# Side-chain requirements of a minibinder directed at cyanobacterial ClpS

A phenylalanine on a glutamate-rich helix distinguished the site examined here on the cyanobacterial ATP-dependent Clp protease adapter protein ClpS. Variants of an 86-residue helical minibinder were compared at this site, with each mutation made on the best design so far, termed the working design. All structures and binding outcomes were computed, and none was tested by experiment.

Target sequence: MSVETIEKRSTTRKIAPRYRVLLHNDDFNTMEYVVETLLKTVSSLTQPQAVSIMMEAHNSGLALVITCAQEHAEFYCETLNNHGLTSTIEPEE

Starting binder sequence: STPEERLAALVEDGLKYIEWAIKKGLDLIALALELIPNMSPDEAREFARAFFPALKRRLPENLALFNELEREVFEEIDEMERRERQ

Predicted structure:
């Protein structure tokens, strides 16, 4: 283990903690604006996914947008907030 | 959506993220290496082959940095593939 662990240090191995990007309920923006903003910010989302996220935030107060590495989650969160939505992040575990 | 559309979406997300990271002054090598932890070597290679030409076209003033970044990413993908064969 110790010697083999040292050998593995010569490769870049990233098991970064994952973070949840969350969207909170929004009483000020239209549903269309929320969906549009999700799609522009998180381009990997499909339109049905963005609609589902918006509806979950509306109905339950909170919805998961995406799970990703910390700095990427910070990027999404900052971008969503800059567009007038309410977003936070939390560690996956 | 098609596999091609999904790849294009992932590339666009990555481009926006790298632009943001440059503005923040972040370590691009560390961040790029975090983009592939859940990909197979084949998926990562397909992504990188689409991503780096697009990145260099979008931000041509950073070519030296992006050549270095590309080299590091492909080295990591090669290491991932070797590990799978063992």
């Amino acid at each position: 283990m110790s010697v083999e662990t040292i050998e593995k240090r010569s490769t870049t191995r990233k098991i970064a903690p994952r973070y949840r990007v969350l969207l909170h309920n929004d009483d000020f923006n239209t549903m269309e604006y929320v969906v549009e903003t999700l799609l522009k910010t998180v381009s990997s989302l499909t339109q049905p996914q963005a609609v589902s996220i918006m509806m979950e935030a509306h109905n339950s107060g909170l919805a998961l947008v995406i799970t990703c590495a910390q700095e990427h989650a910070e990027f999404y969160c900052e971008t969503l907030n800059n567009h007038g939505l309410t977003s936070t992040i939390e560690p996956e575990e | 959506s098609t596999p091609e559309e999904r790849l294009a979406a992932l590339v666009e997300d990555g481009l926006k993220y790298i632009e943001w990271a440059i503005k923040k002054g972040l370590d691009l090598i560390a961040l790029a290496l975090e983009l592939i932890p859940n990909m197979s070597p084949d998926e990562a290679r397909e992504f990188a082959r689409a991503f780096f030409p697009a990145l260099k076209r979008r931000l041509p003033e950073n070519l030296a940095l992006f050549n270095e970044l590309e080299r590091e990413v492909f080295e990591e993908i090669d290491e991932m593939e070797r590990r799978e064969r063992q």

In the starting model, binder helix 1 lay against the target helix bearing Phe75, with binder Tyr17 and Trp20 touching that ring and binder Lys24 forming a salt bridge with target Glu78. Binder Ala9 and Asp13 met Ser43 in a target loop, and binder Lys16 hydrogen-bonded to the backbone of target Lys40. Leu31 and Glu34 of binder helix 2 faced target Glu71, while Arg83 of helix 4 rested against the like-charged target Arg13.

## The aromatic face of helix 1 and its flank

Round 1 introduced Y17T, and predicted target engagement fell far below that of the working design. In helix 1, binder Tyr17 had packed against target Glu71, His72 and Phe75 and hydrogen-bonded to the His72 backbone. The threonine variant could not be placed reliably on the target. A short, β-branched side chain probably could not span the surface that the ring had covered.

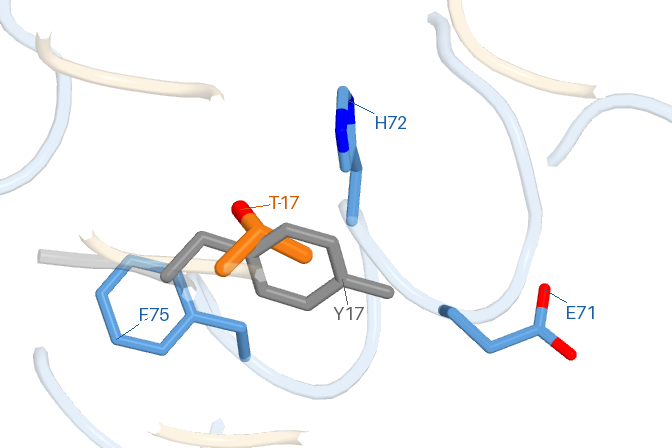
Y17T beside target Glu71, His72 and Phe75, with the old side chain in gray, the new one in orange and target residues in blue. Here and below, any dashes link polar atoms that lie close in one sampled model; the text counts only contacts that most of the models share.

In round 2, the W20Y variant lost heavily to the working design on predicted affinity. Binder Trp20, a helical turn beyond Tyr17, had rested on target Glu74 and Phe75 and donated a hydrogen bond to Glu78. Tyrosine yielded no dependable model of the complex. Since it is also an aromatic donor, the loss suggested that the size and geometry of the indole mattered.

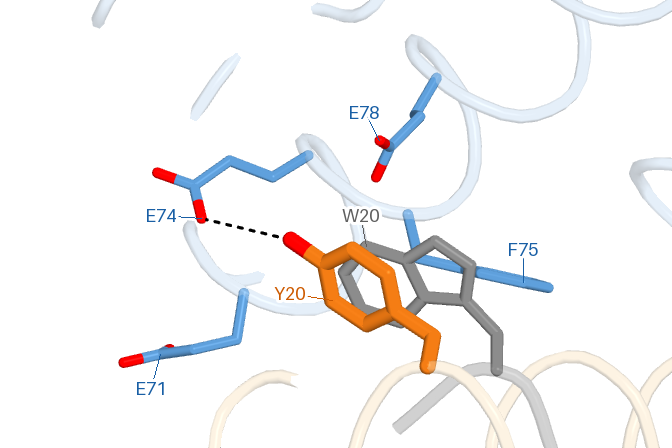
W20Y with target Glu71, Glu74, Phe75 and Glu78.

Predicted affinity for the Y17H variant of round 3 dropped sharply. The contacts of binder Tyr17 with target Glu71, His72 and Phe75 gave way to an uncertain binding mode. Histidine retained a flat ring capable of hydrogen bonding, but it was presumably too short and polar to cover the same surface and also reach the target backbone.

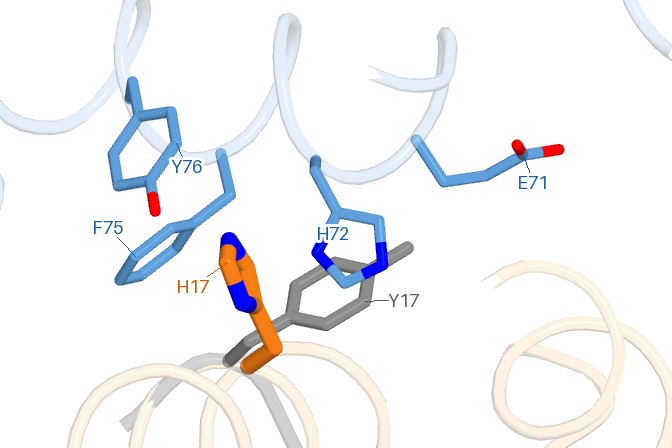
Y17H with target Glu71, His72, Phe75 and Tyr76.

In round 4, E34D left the binder's predicted affinity about where it had been. Glu34 of binder helix 2 had sat close to the negative charge of target Glu71, and aspartate did the same. Shortening the side chain thus preserved the like-charge pairing, and the mutation was not retained.

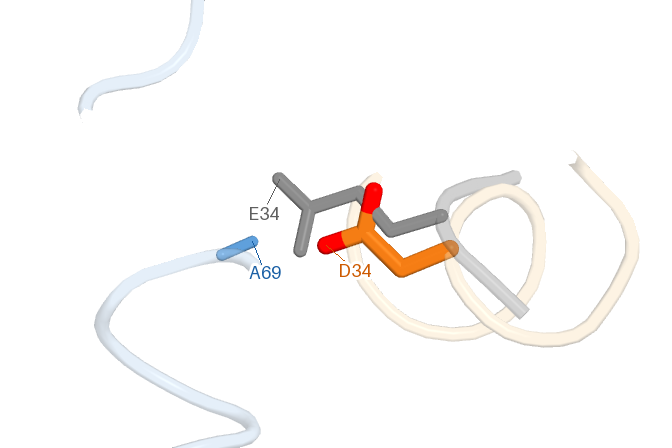
E34D near target Ala69, with the old binder superimposed on the new pose.

For Y17R, in round 5, the computed verdict was weaker binding than in the working design. No trustworthy pose replaced the packing of binder Tyr17 on the target helix, although the penalty was smaller than with threonine or histidine. The length of arginine, or its positive charge near target Glu71, may have offered partial compensation, but there were no reliable contacts to support that reading.

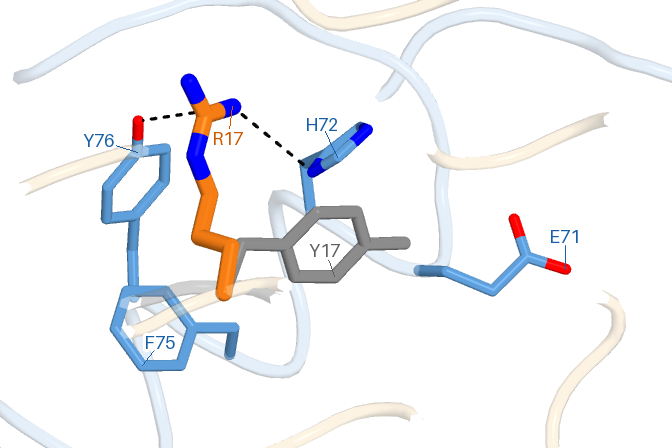
Y17R with target Glu71, His72, Phe75 and Tyr76.

## Helices 1 and 2 and the neighbouring target loops

The P37Y mutation of round 6 enhanced predicted affinity and was carried into the working design. Pro37 of binder helix 2 had made no persistent target contact, and the tyrosine only grazed target Arg18. The binder shifted, however, and its Asp13 gained a hydrogen bond to target His72. Because proline lacks the amide hydrogen used in helical hydrogen bonding, the benefit may have come from a more relaxed helix and the altered pose as much as from the new ring.

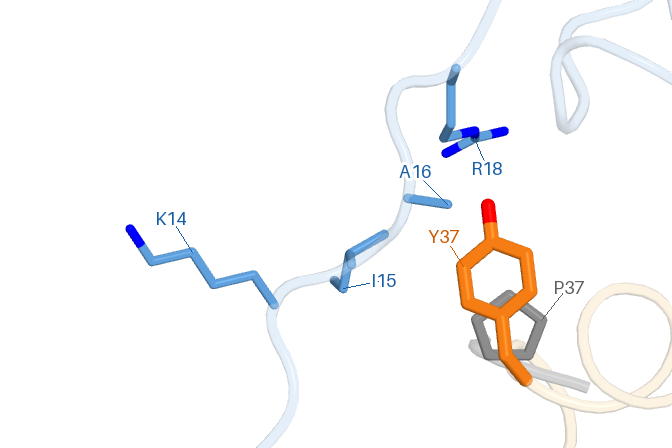
P37Y with target Lys14, Ile15, Ala16 and Arg18.

Round 7 tested Y17V, whose modelled effect was a large reduction in engagement relative to the new working design. Valine could not reproduce the hydrogen bond from binder Tyr17 to the backbone of target His72, and the complex was no longer predicted with confidence. Hydrophobic character alone appeared insufficient, at least in so small a side chain.

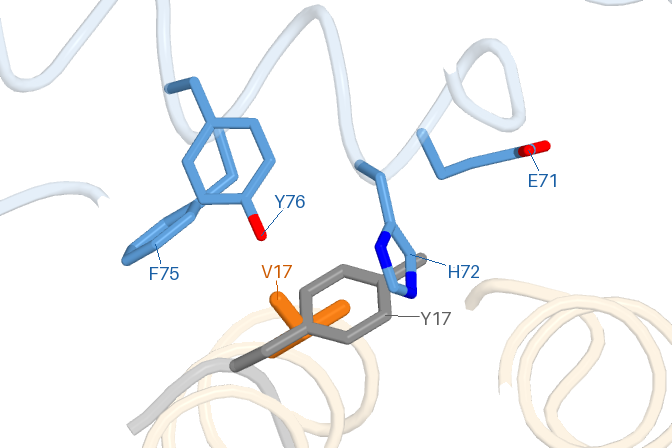
Y17V with target Glu71, His72, Phe75 and Tyr76.

Against the working design, the E12P variant of round 8 lost by a wide margin on predicted affinity. Binder Glu12 had merely brushed target Ser43, and proline made no lasting contact. The pose moved, however, and binder Ala9 left Ser43. Binder Asp13 gained a hydrogen bond to Ser43 but lost both its bond to target His72 and its packing on Tyr76. Proline within helix 1 probably distorted the backbone that positioned these neighbours.

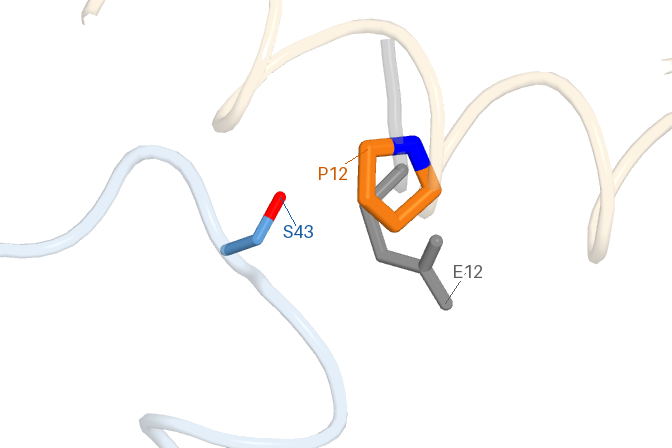
E12P beside target Ser43.

Predicted affinity stayed about the same with N38D in round 9. Asn38 of binder helix 2 had made only glancing contact with target Arg18, whereas aspartate formed a salt bridge with it. Binder Tyr37 also came to rest on target Arg13, but binder Asp13 lost its hydrogen bond to target His72. These changes may have cancelled, or the salt bridge may have repaid little beyond the cost of desolvating its charges. Asn38 was kept.

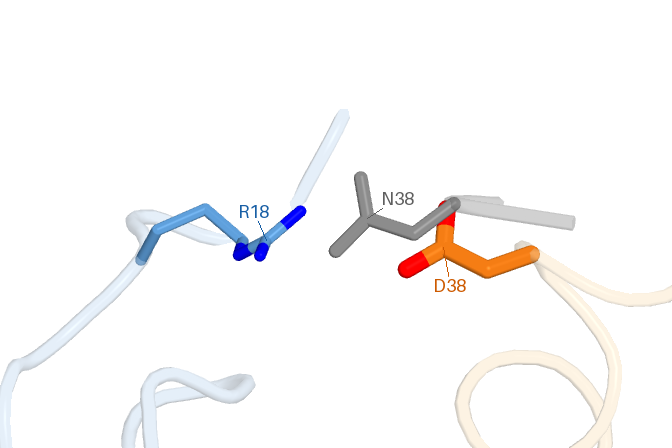
N38D beside target Arg18.

In round 10, D13E raised the binder's predicted affinity greatly and joined P37Y in the working design. Binder Asp13 had packed against target Ser43 and Tyr76 and hydrogen-bonded to the Ser43 backbone, His72 and Tyr76. Glutamate preserved all of these interactions and added a bond to the Ser43 side chain. Its extra methylene probably let the carboxylate bridge the target's loop and helix with better geometry. The gain came even though binder Ala9 lost its packing on Ser43 and binder Lys16 its bond to the backbone of target Lys40.

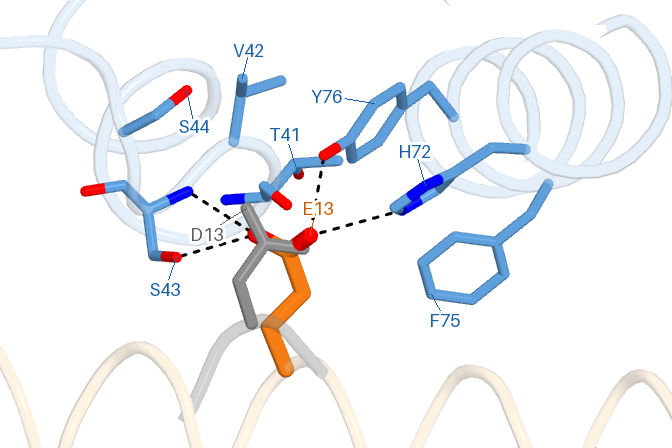
D13E among target residues including Ser43, His72, Phe75 and Tyr76.

For I29E, in round 11, computed binding was essentially unchanged. Neither isoleucine nor glutamate at this position in binder helix 2 engaged the target consistently. The pose shifted so that binder Glu34 packed against target His72 and hydrogen-bonded to it, but this brought no evident advantage, and Ile29 remained.

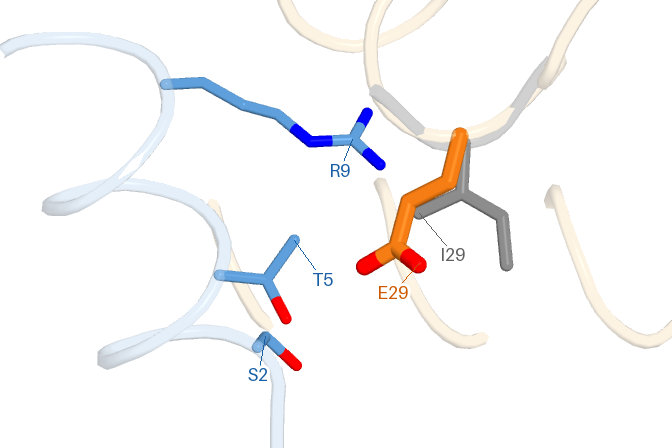
I29E with target Ser2, Thr5 and Arg9, the old binder being overlaid on the new pose.

## Helix 1 against Ser43, His72 and Phe75

The E13T mutation of round 12 severely reduced predicted affinity. Binder Glu13 had linked target Ser43, His72 and Tyr76 through hydrogen bonds, and with threonine no convincing complex was obtained. A hydroxyl held close to the backbone was probably unable to reach the partners that the extended carboxylate had joined.

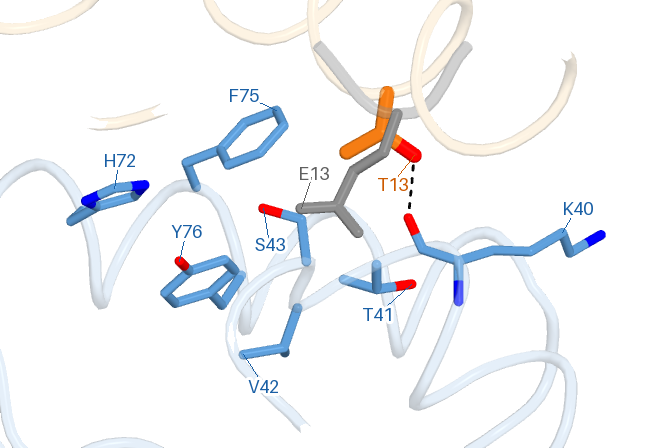
E13T among target residues including Lys40, Ser43, His72 and Tyr76.

The effect of Y17N in round 13 was a steep decline in predicted engagement. Asparagine still touched target Phe75 and hydrogen-bonded to His72, but it lacked the tyrosine's packing on Glu71 and His72 and its bond to the backbone. Elsewhere, binder Glu13 lost its bond to His72, and binder Trp20 and Leu31 left Glu71 while gaining packing on target Glu78 and His72, respectively. The tyrosine therefore seemed to help seat its neighbours in addition to supplying contacts of its own.

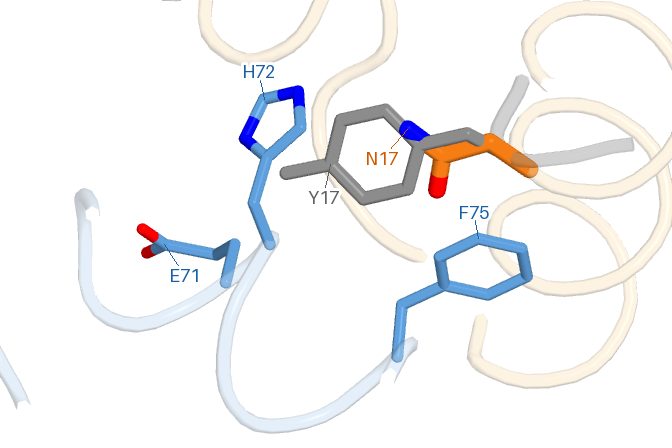
Y17N with target Glu71, His72 and Phe75.

In round 14, the E13I variant fell far short of the working design on predicted affinity. Isoleucine had no polar group to take over the hydrogen bonds of binder Glu13 with target Ser43, His72 and Tyr76, and the binder's placement became uncertain. Aliphatic packing apparently could not substitute in this polar part of the site.

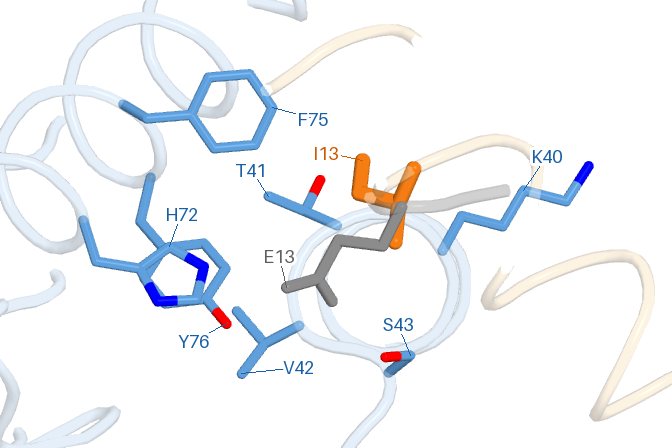
E13I among target residues including Val42, Ser43, His72 and Tyr76.

Predicted affinity for the E13F variant of round 15 went down steeply. The hydrogen-bonding carboxylate of binder Glu13 was removed, and no well-defined pose emerged. Phenylalanine offered more reach than threonine or isoleucine, and aromatic target residues lay nearby, yet neither feature sufficed. Taken with the aspartate comparison, this suggested that the position favored a carboxylate presented at a particular distance.

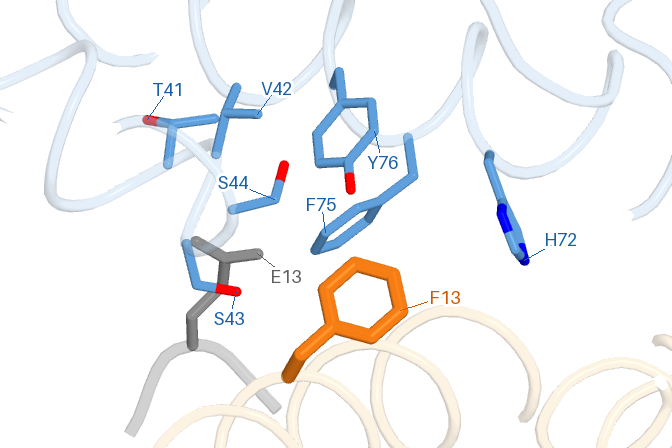
E13F among target residues including Ser43, His72, Phe75 and Tyr76.

Round 16 applied W20Y to the P37Y+D13E background, where it lowered predicted affinity by a large margin. Binder Trp20 had covered target Glu71, Glu74 and Phe75 and hydrogen-bonded to Glu78, whereas tyrosine kept only the contact with Phe75. The fused rings of tryptophan seemed able to lie across the glutamate side chains while directing the indole NH toward Glu78. As in round 2, a single ring was a poor replacement.

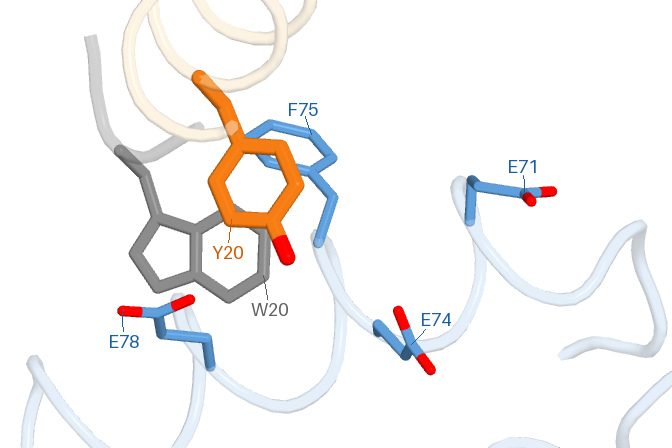
W20Y with target Glu71, Glu74, Phe75 and Glu78.

## The rim of the interface and beyond

For L31A, in round 17, the prediction was plainly weakened binding. Leu31 of binder helix 2 had leaned on target Glu71, and alanine had no stable contact with the target. In the shifted pose, binder Glu34 hydrogen-bonded to the backbone of target Ala69 and packed against His72, without making up the loss. Leucine had probably contributed by covering the nonpolar stem of Glu71.

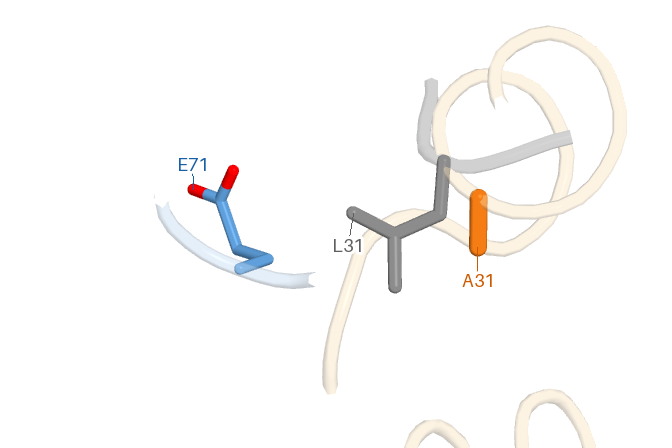
L31A beside target Glu71.

The L10T mutation of round 18 was approximately neutral for predicted affinity and was not adopted. Both leucine and threonine at this position in binder helix 1 only skimmed target Ser43, so a smaller and more polar side chain had little interface to disturb.

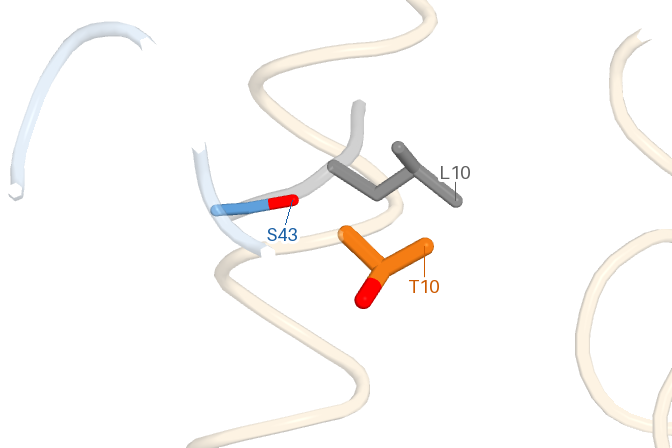
L10T beside target Ser43.

Round 19 introduced E76Q, with modelled engagement comparable to that of the working design. Glu76 of binder helix 4 had no sustained contact with the target, and neither did glutamine. Removing a charge away from the interface seemed to matter little, and Glu76 was retained.

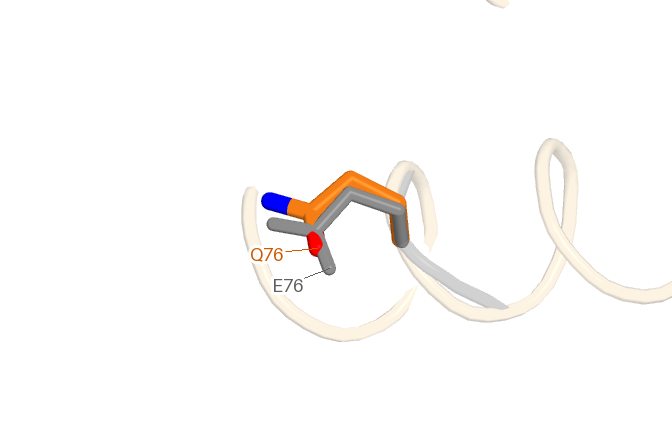
E76Q with the old binder superimposed on the new pose and no target residue near enough to be drawn.

## The assembled interface

The best design overall was D13E+P37Y, whose predicted binding was far better than that of the starting design and whose interface was modelled with confidence.

Final binder sequence: STPEERLAALVEEGLKYIEWAIKKGLDLIALALELIYNMSPDEAREFARAFFPALKRRLPENLALFNELEREVFEEIDEMERRERQ

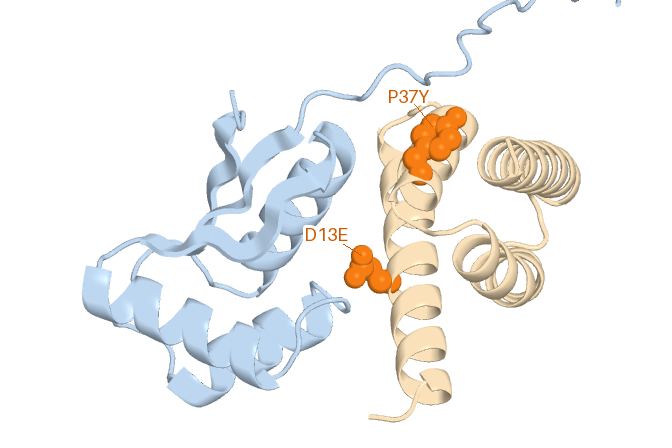
The whole final complex, with the target in pale blue, the binder in pale orange and the side chains changed by D13E+P37Y as orange spheres.

The predictions favored an interface carried by binder positions 13, 17 and 20 on an unbroken helix 1. Position 13 was best served by glutamate, bonded to target Ser43, His72 and Tyr76. Position 17 called for tyrosine, which combined packing on target Glu71, His72 and Phe75 with a backbone hydrogen bond. Position 20 called for tryptophan, spread over target Glu71, Glu74 and Phe75 and bonded to Glu78.

On binder helix 2, the models preferred leucine to alanine at position 31 and tyrosine to proline at position 37. The final interface also placed binder Lys16 on target Phe75, binder Leu35 on target His72 and binder Lys24 in a salt bridge with target Glu78, although these positions were never varied.

Charge changes at binder positions 29, 38 and 76 brought no clear predicted benefit. The computed results argued against proline at position 12, against threonine or hydrophobic residues at position 13, and against exchanging either central aromatic residue for a smaller side chain, even another ring, or Tyr17 for arginine.